Researcher: An exposed phenylalanine sits among the charged side chains of this helical site, on the BAG domain of chicken BAG family molecular chaperone regulator 5.

The target sequence is: SIKRLHEIQKEVKEIEQQVAVFSGLSTDRDYKKLERSLTKQLFEIDSVDTEGKGDIQQARKRAAQETERLLKELEQNA

The starting minibinder, of 91 residues, is: SSKEYIQKVIDFLKEQAPEVKDPELRKEIRSLIIKHKRSVGISEEEAELLAKVSKDIDDEEARKELFDAAGGNSLALKTYPVLRKIKDDLN

Predicted structure:
């Protein structure tokens, strides 16, 4: 579970670089691809079993918050 | 029909909007209500699964089915993050 979260966080960081340089419209193909990729990460984060462990719960929460921040940033940059 | 399920999603969002503490989240909820009222291109399966997930965000099976059904559907992909933010705000 924690390894899965680290894999997801790594993917989110790669997407972050693309969000940071995005300068198009919300109807743009690149915008829609970034939105889809980030939202898929949220689905995957929420499917991570926390195993009743608080540290995994916190790591999952942080990963979700970072992904949500990027979705908001993407929408604001469009 | 998809209209019945879409109405269930709208009703849930309307119920939650006054209860959330974050004003930006409230704006997102109201925007989604408008989009669902004008819904075009959301399948009956997606609407049903959104309604199911809105009632119980922790239903892992429903989430997995929604994820598989959504594919590239923008309305479903926009609604899910809001549903999870509502749960977090109300906790």
């Amino acid at each position: 579970s924690i390894k899965r979260l680290h894999e997801i966080q790594k993917e989110v960081k790669e997407i972050e670089q693309q969000v940071a340089v995005f300068s198009g419209l919300s109807t743009d193909r690149d915008y829609k691809k970034l939105e889809r990729s980030l939202t898929k990460q949220l689905f995957e984060i929420d499917s991570v079993d926390t195993e009743g462990k608080g540290d995994i719960q916190q790591a999952r929460k942080r990963a979700a918050q970072e992904t949500e921040r990027l979705l908001k940033e993407l929408e604001q940059n469009a | 029909s998809s209209k019945e399920y879409i109405q269930k999603v709208i009703d849930f969002l309307k119920e939650q909007a006054p209860e959330v503490k974050d004003p930006e989240l409230r704006k997102e909820i109201r925007s989604l209500i408008i989009k669902h009222k004008r819904s075009v291109g959301i399948s009956e399966e997606e609407a049903e699964l959104l309604a199911k997930v809105s009632k119980d965000i922790d239903d892992e099976e429903a989430r997995k089915e929604l994820f598989d059904a959504a594919g590239g559907n923008s309305l479903a992909l926009k609604t899910y993050p809001v549903l999870r933010k509502i749960k977090d705000d109300l906790n």

How do they meet?

Modeller: Every structure and binding change here is a computed prediction rather than an observation. That phenylalanine is target F43, contacted by F67 from binder helix 4 and Y80 from binder helix 5. Binder P81 rests against target L42 and L71, while binder K78 and R84 pair with acidic residues. Each design is compared with the best so far, the parent sequence.

Researcher: Do the binder substitutions K14E and G72E favour binding or disfavour it?

Modeller: Neither, the predictions suggest, so the parent sequence stays. Binder position 14 makes no steady contact. In the binder's loop, E72 reaches target K32, which glycine does not, while binder L77 loses touch with target R36.

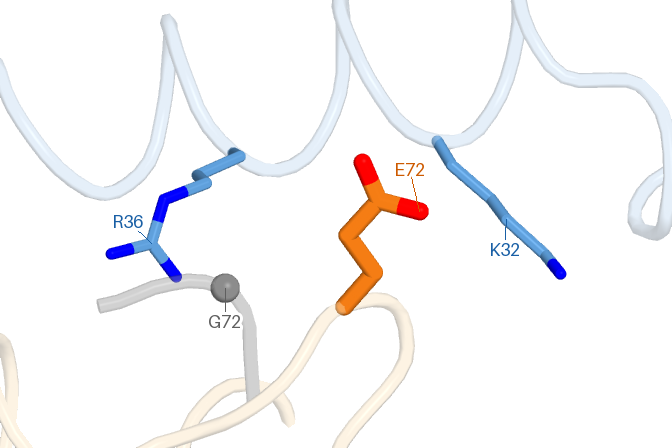
G72E is shown near target K32 and R36, with the old side chain gray, the new one orange and target residues blue. In every panel, a dashed line is a polar contact in that particular model; the text counts only contacts that most of the models share.

Researcher: Is the design with R26K and E48R better, worse or a tie?

Modeller: A predicted tie, and neither is kept. These positions, in binder helices 2 and 3, make no lasting contact with the target before or after.

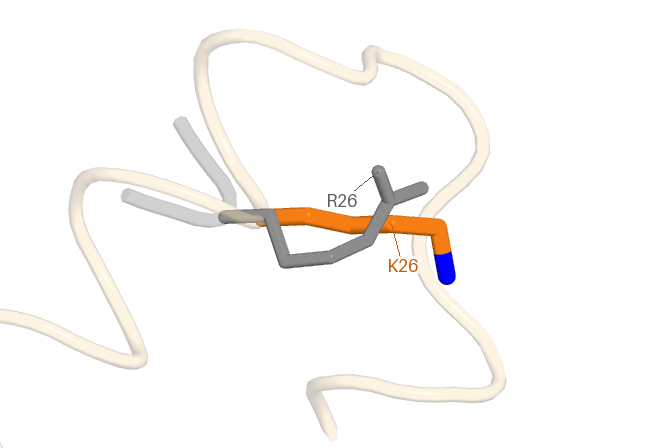
R26K is shown, with no target residue close enough to draw.

Researcher: How does binding shift, if at all, with G72E, Y80F and P81V?

Modeller: Predicted binding shifts far upward, and this becomes the parent sequence. Without its hydroxyl, binder F80 gives up the hydrogen bond to target D46 and moves from target L42 and F43 to T39. Binder V81 keeps proline's contacts with target L42 and L71, and may suit a helix better. Binder E72 meets target K32 and forms a salt bridge with R29, while the backbone of binder G71 gains a hydrogen bond to target R36. G72E's earlier tie points toward the helix 5 pair, but no substitution is isolated.

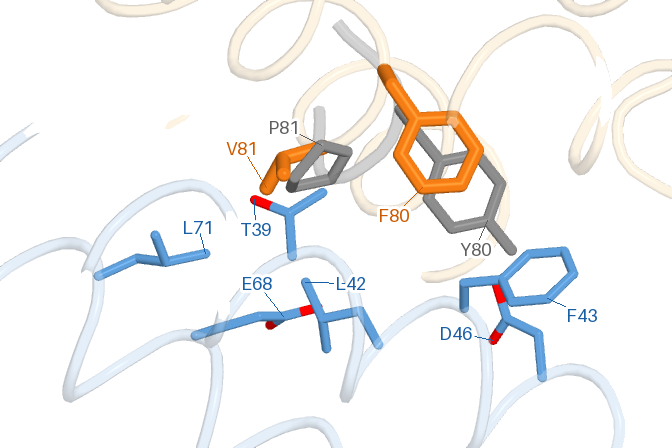
P81V and Y80F are shown with target T39, L42, F43, D46 and L71.

Researcher: Would the design with S74K and K78R be preferred over the parent sequence?

Modeller: No, the parent sequence is predicted to bind far better. In binder helix 5, S74 hydrogen-bonds to target E35 and K78 forms a salt bridge with it. Both bonds go, as K74 bonds to target Y31 and R78 turns to target E75. Disturbing this polar cluster may be the cost.

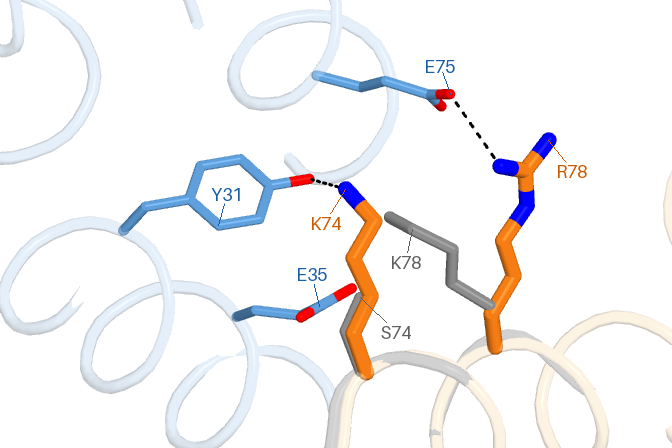
S74K and K78R are shown with target Y31, E35 and E75.

Researcher: Tighter or looser binding after R63K, K64V and F67W?

Modeller: Neither, really, as modelled, so none is kept. Along binder helix 4, K63 gains a salt bridge with target D46, V64 loses the contact with target F43, and W67 still lies against target R36 and K40. A larger aromatic ring seems to fit.

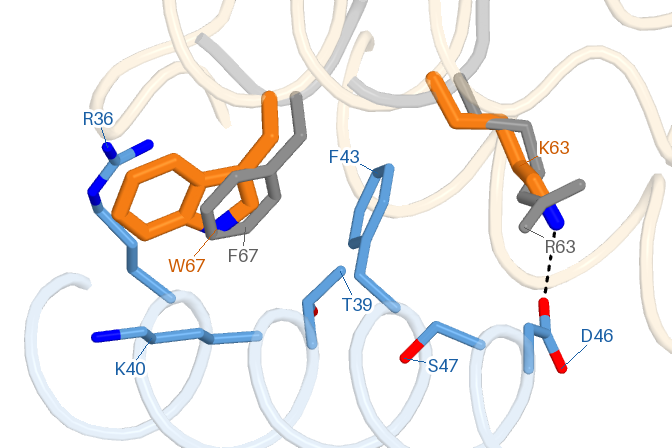
F67W and R63K are shown with target R36, K40, F43 and D46.

Researcher: Do E72D and R84W favour binding or disfavour it?

Modeller: They disfavour it in the prediction, and are dropped. Binder R84 forms salt bridges with target D46 and E68. Tryptophan reaches target A64 and hydrogen-bonds to D46, but cannot supply the charge, which probably matters between two acids. The shorter binder D72 also loses the bridge to target R29.

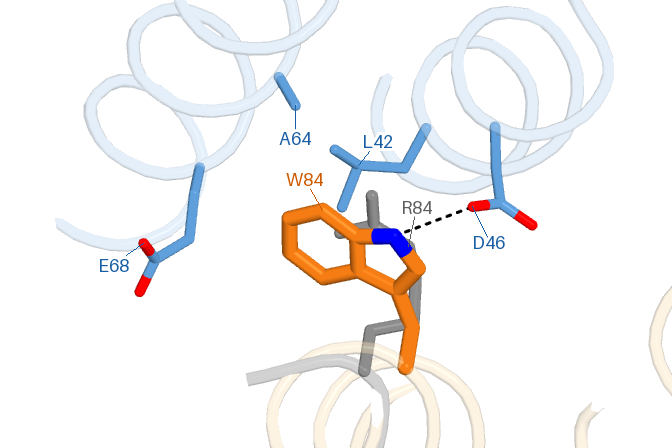
R84W is shown with target L42, D46, A64 and E68.

Researcher: Better, worse or a tie for F67D with L77Y?

Modeller: Far worse, by prediction. In the parent sequence, binder F67 lies across target R36, T39 and K40, with binder L77 alongside on target E35, R36 and T39. The new design has no reliably modelled placement, so it is only an inference that losing the ring and enlarging its neighbour spoils this packing.

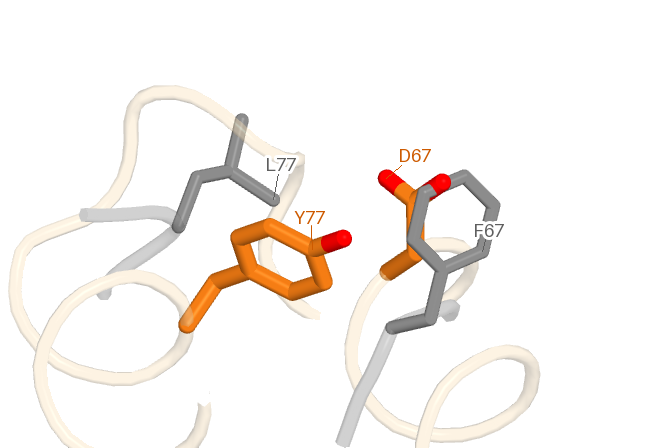
F67D and L77Y are shown with the old binder laid onto the new pose and no target residue close enough to draw.

Researcher: Does binding shift with K14E, A17E and E60V?

Modeller: Predicted binding doesn't shift appreciably, and the parent sequence stands. The two binder helix 1 positions make no steady contact. In helix 4, binder E60 hydrogen-bonds to target S47, whereas valine only grazes target F43, so that bond looks dispensable.

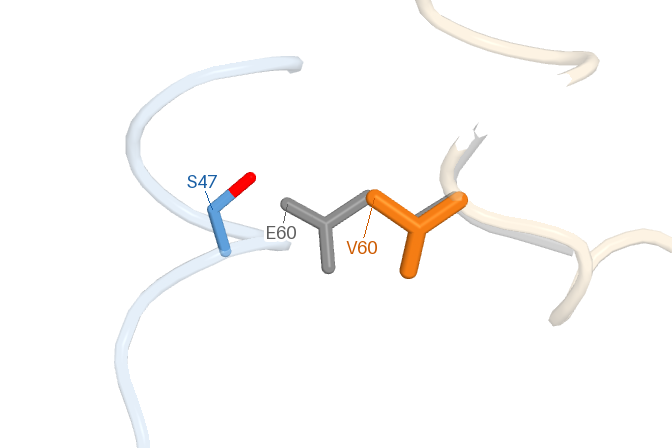
E60V is shown with target S47.

Researcher: Would G71Q, E72D and R84D together be preferred for engaging the target?

Modeller: No, the parent sequence is expected to bind far better. This design cannot be placed with confidence. Binder D84 would bring a negative charge to target D46 and E68, where arginine forms salt bridges, and replacing binder G71 might strain the loop that bonds to target R36.

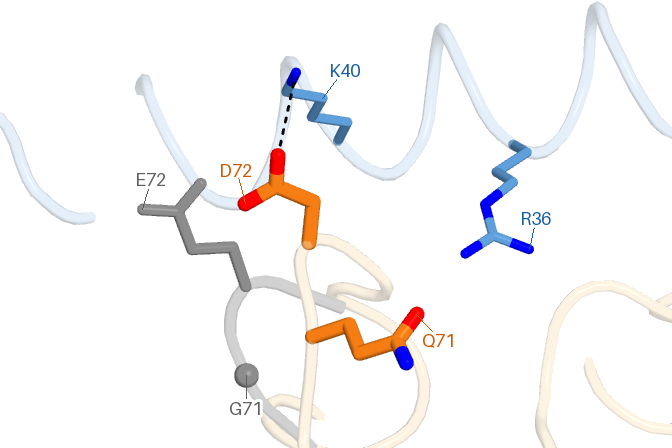
E72D and G71Q are shown with target R36 and K40, the old binder laid onto the new pose.

Researcher: Tighter or looser after F67I and F80H?

Modeller: Far looser, as computed. Both binder phenylalanines touch target T39 in the parent sequence. A branched isoleucine and a more polar histidine may cover that patch poorly, though there is no dependable pose to show it.

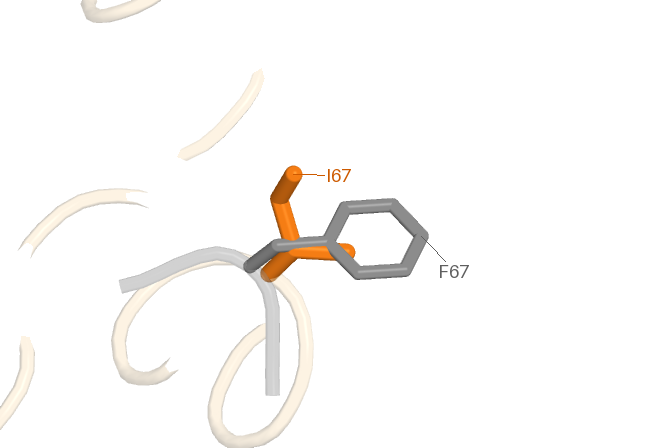
F67I is shown with the old binder overlaid on the new pose and no target residue within drawing range.

Researcher: Do F67T and S74R favour binding or disfavour it?

Modeller: They strongly disfavour predicted binding. The binder loses both the ring over target R36, T39 and K40 and the serine that bonds to target E35. Its new placement is uncertain, and either loss could be responsible.

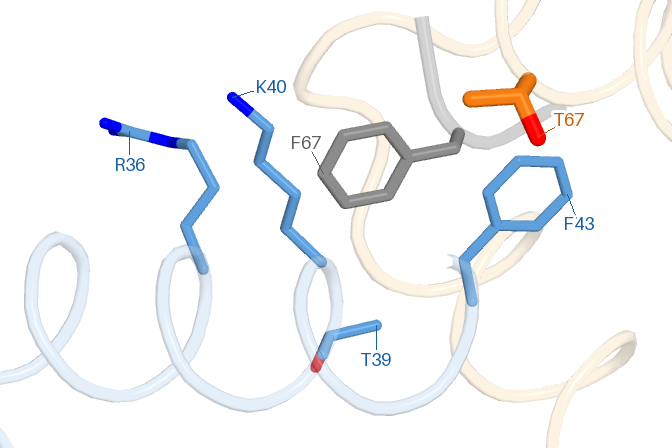
F67T is shown with target R36, T39, K40 and F43.

Researcher: How would you tag E60L with F67D: better, worse or tie?

Modeller: Worse, by a wide predicted margin. No trustworthy pose emerges. Binder position 60 gives up its bond to target S47 in the earlier valine tie, so suspicion falls on swapping the broad face of binder F67 for a small, charged group.

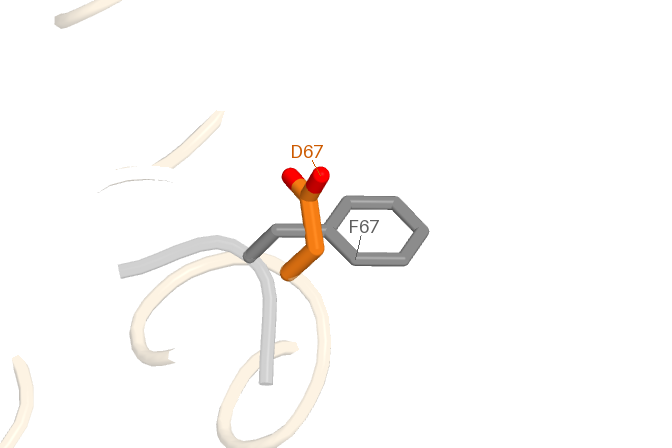
F67D is shown with the old binder superimposed on the new pose and no target residue near enough to draw.

Researcher: How does binding shift, if at all, with E72Q and L77Q?

Modeller: It stays about level in the model, and neither is kept. Binder Q72 loses the salt bridge to target R29, which therefore seems optional. Binder Q77 still rests on target R36 and T39, so a flexible polar side chain can apparently stand in for leucine.

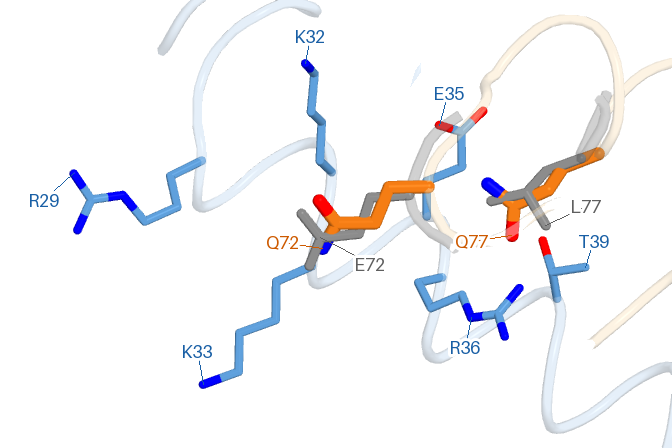
L77Q and E72Q are shown with target R29, K32, E35, R36 and T39.

Researcher: Would the design with F67Y, E72D and V81R be preferred over the parent sequence?

Modeller: No; neither is predicted to bind better, so the parent sequence stays. Binder Y67 keeps a ring against target R36 and K40, and binder D72 loses target R29. Binder R81 still touches target L42 and L71, presumably through its hydrocarbon stem, and pairs with target E35 and E75 as binder K78 leaves E35. Gains and losses may cancel.

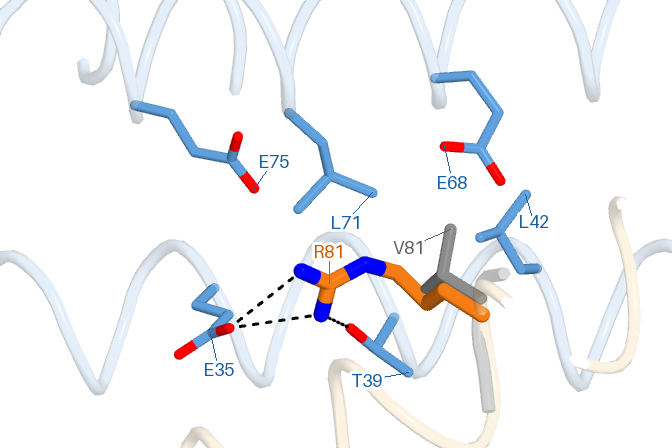
V81R is shown with target E35, T39, L42, L71 and E75.

Researcher: Tighter or looser after K64M and S74R?

Modeller: Much looser, the model predicts. Binder M64 only brushes target F43, where lysine sits against it. Binder R74 trades the hydrogen bond to target E35 for target S26, Y31 and E75, while binder K78 loses its bond to Y31. A long basic residue here may gain partners at its neighbours' expense.

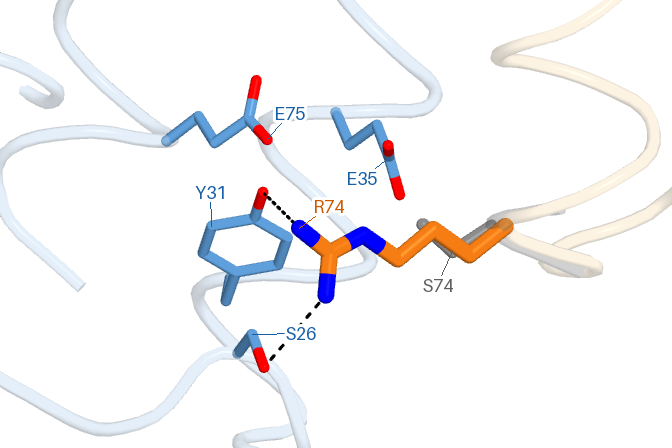
S74R is shown with target S26, Y31, E35 and E75.

Researcher: Do D59N and E60M favour binding or disfavour it?

Modeller: They favour it in the prediction, and both enter the parent sequence. Binder position 59, in a loop, has no steady contact either way. Binder M60 replaces the hydrogen bond to target S47 with packing across target F43, D46 and S47. Removing negative charge near target D46 and adding a flexible nonpolar chain plausibly helps, though the substitutions are not separated.

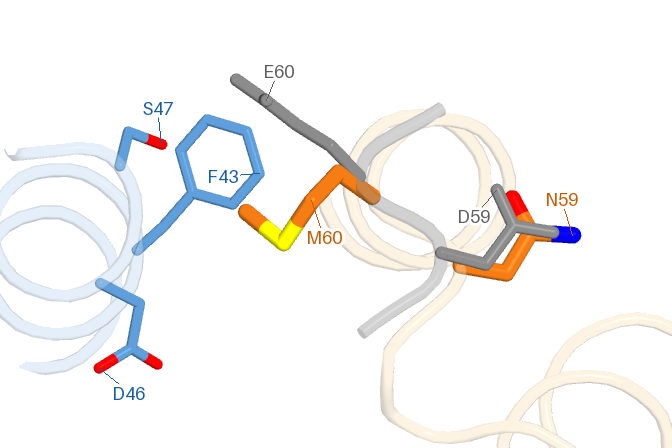
E60M and D59N are shown with target F43, D46 and S47.

Researcher: Better, worse or a tie for K64L, D68E and L77Y?

Modeller: Far worse, as predicted. In the parent sequence, binder K64 contacts target F43, binder D68 skims target R36, and binder L77 nestles against target E35, R36 and T39. Tyrosine may be too bulky there, but the new pose is too uncertain to tell.

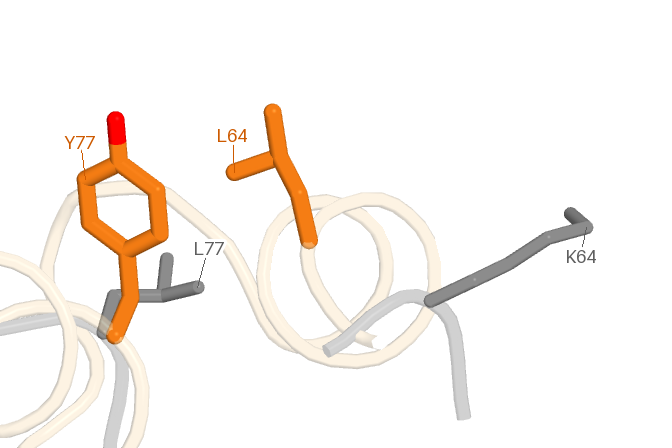
L77Y and K64L are shown with the old binder laid onto the new pose and no target residue within drawing range.

Researcher: How does binding shift, if at all, with V40T and R63K?

Modeller: It shifts upward in the model, and both are carried forward. Binder position 40, in a loop, makes no steady contact. Binder K63 keeps arginine's contact with target F43 and salt bridge to D46, while no longer packing against D46. These contacts don't explain the gain.

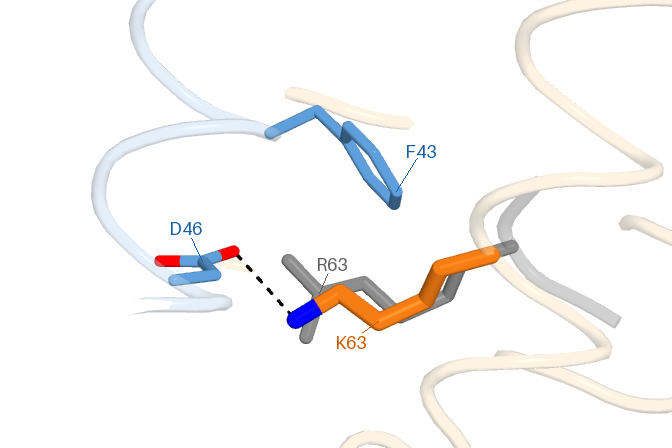
R63K is shown with target F43 and D46.

Researcher: Would F67L with G71E be preferred over the parent sequence?

Modeller: No, the parent sequence has far better predicted binding. Binder L67 keeps the same partners, and both substituted positions retain their backbone bonds to target R36. Further away, binder K78 loses target Y31 and E35, and binder V81 loses target L42, so helix 5 may sit less well.

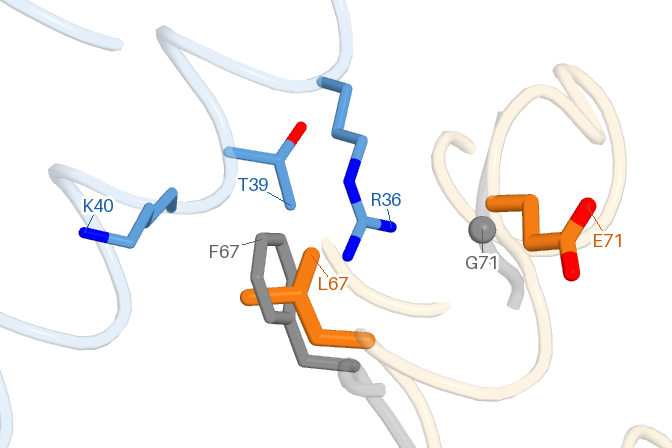
F67L and G71E are shown with target R36, T39 and K40.

Researcher: Which design is best overall?

Modeller: The one carrying V40T, D59N, E60M, R63K, G72E, Y80F and P81V. It is predicted to bind far better than the start, with a confidently modelled interface.

Its sequence is: SSKEYIQKVIDFLKEQAPEVKDPELRKEIRSLIIKHKRSTGISEEEAELLAKVSKDIDNMEAKKELFDAAGENSLALKTFVVLRKIKDDLN

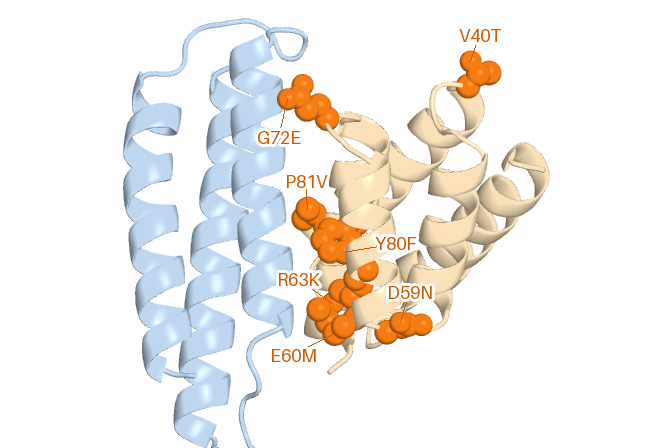
The whole final complex is shown with the target pale blue, the binder pale orange and side chains that differ from the start as orange spheres.

Researcher: What does this target want from a binder?

Modeller: The predictions favour a nonpolar centre flanked by matched polar groups. Binder position 67 appears to need an aromatic ring over target R36 and K40: designs with tryptophan or tyrosine tie, whereas every nonaromatic replacement fares far worse, though always alongside another substitution. Binder L77, F80 and V81 together cover target T39, L42 and L71, and binder M60, K63 and K64 gather around target F43.

At the edges, the predictions favour positive charge at binder 63 and 84 for target D46, with R84 also reaching target E68. They also favour the small binder S74 with K78 at target E35, and glycine at binder 71. Binder 72 is more forgiving, and designs with glutamine at 77 or arginine at 81 hold level.

Judging from these combined substitutions, the binder changes to avoid are losing the ring at 67, replacing glycine at 71, a long basic side chain at 74, tyrosine at 77 and removing the positive charge at 84.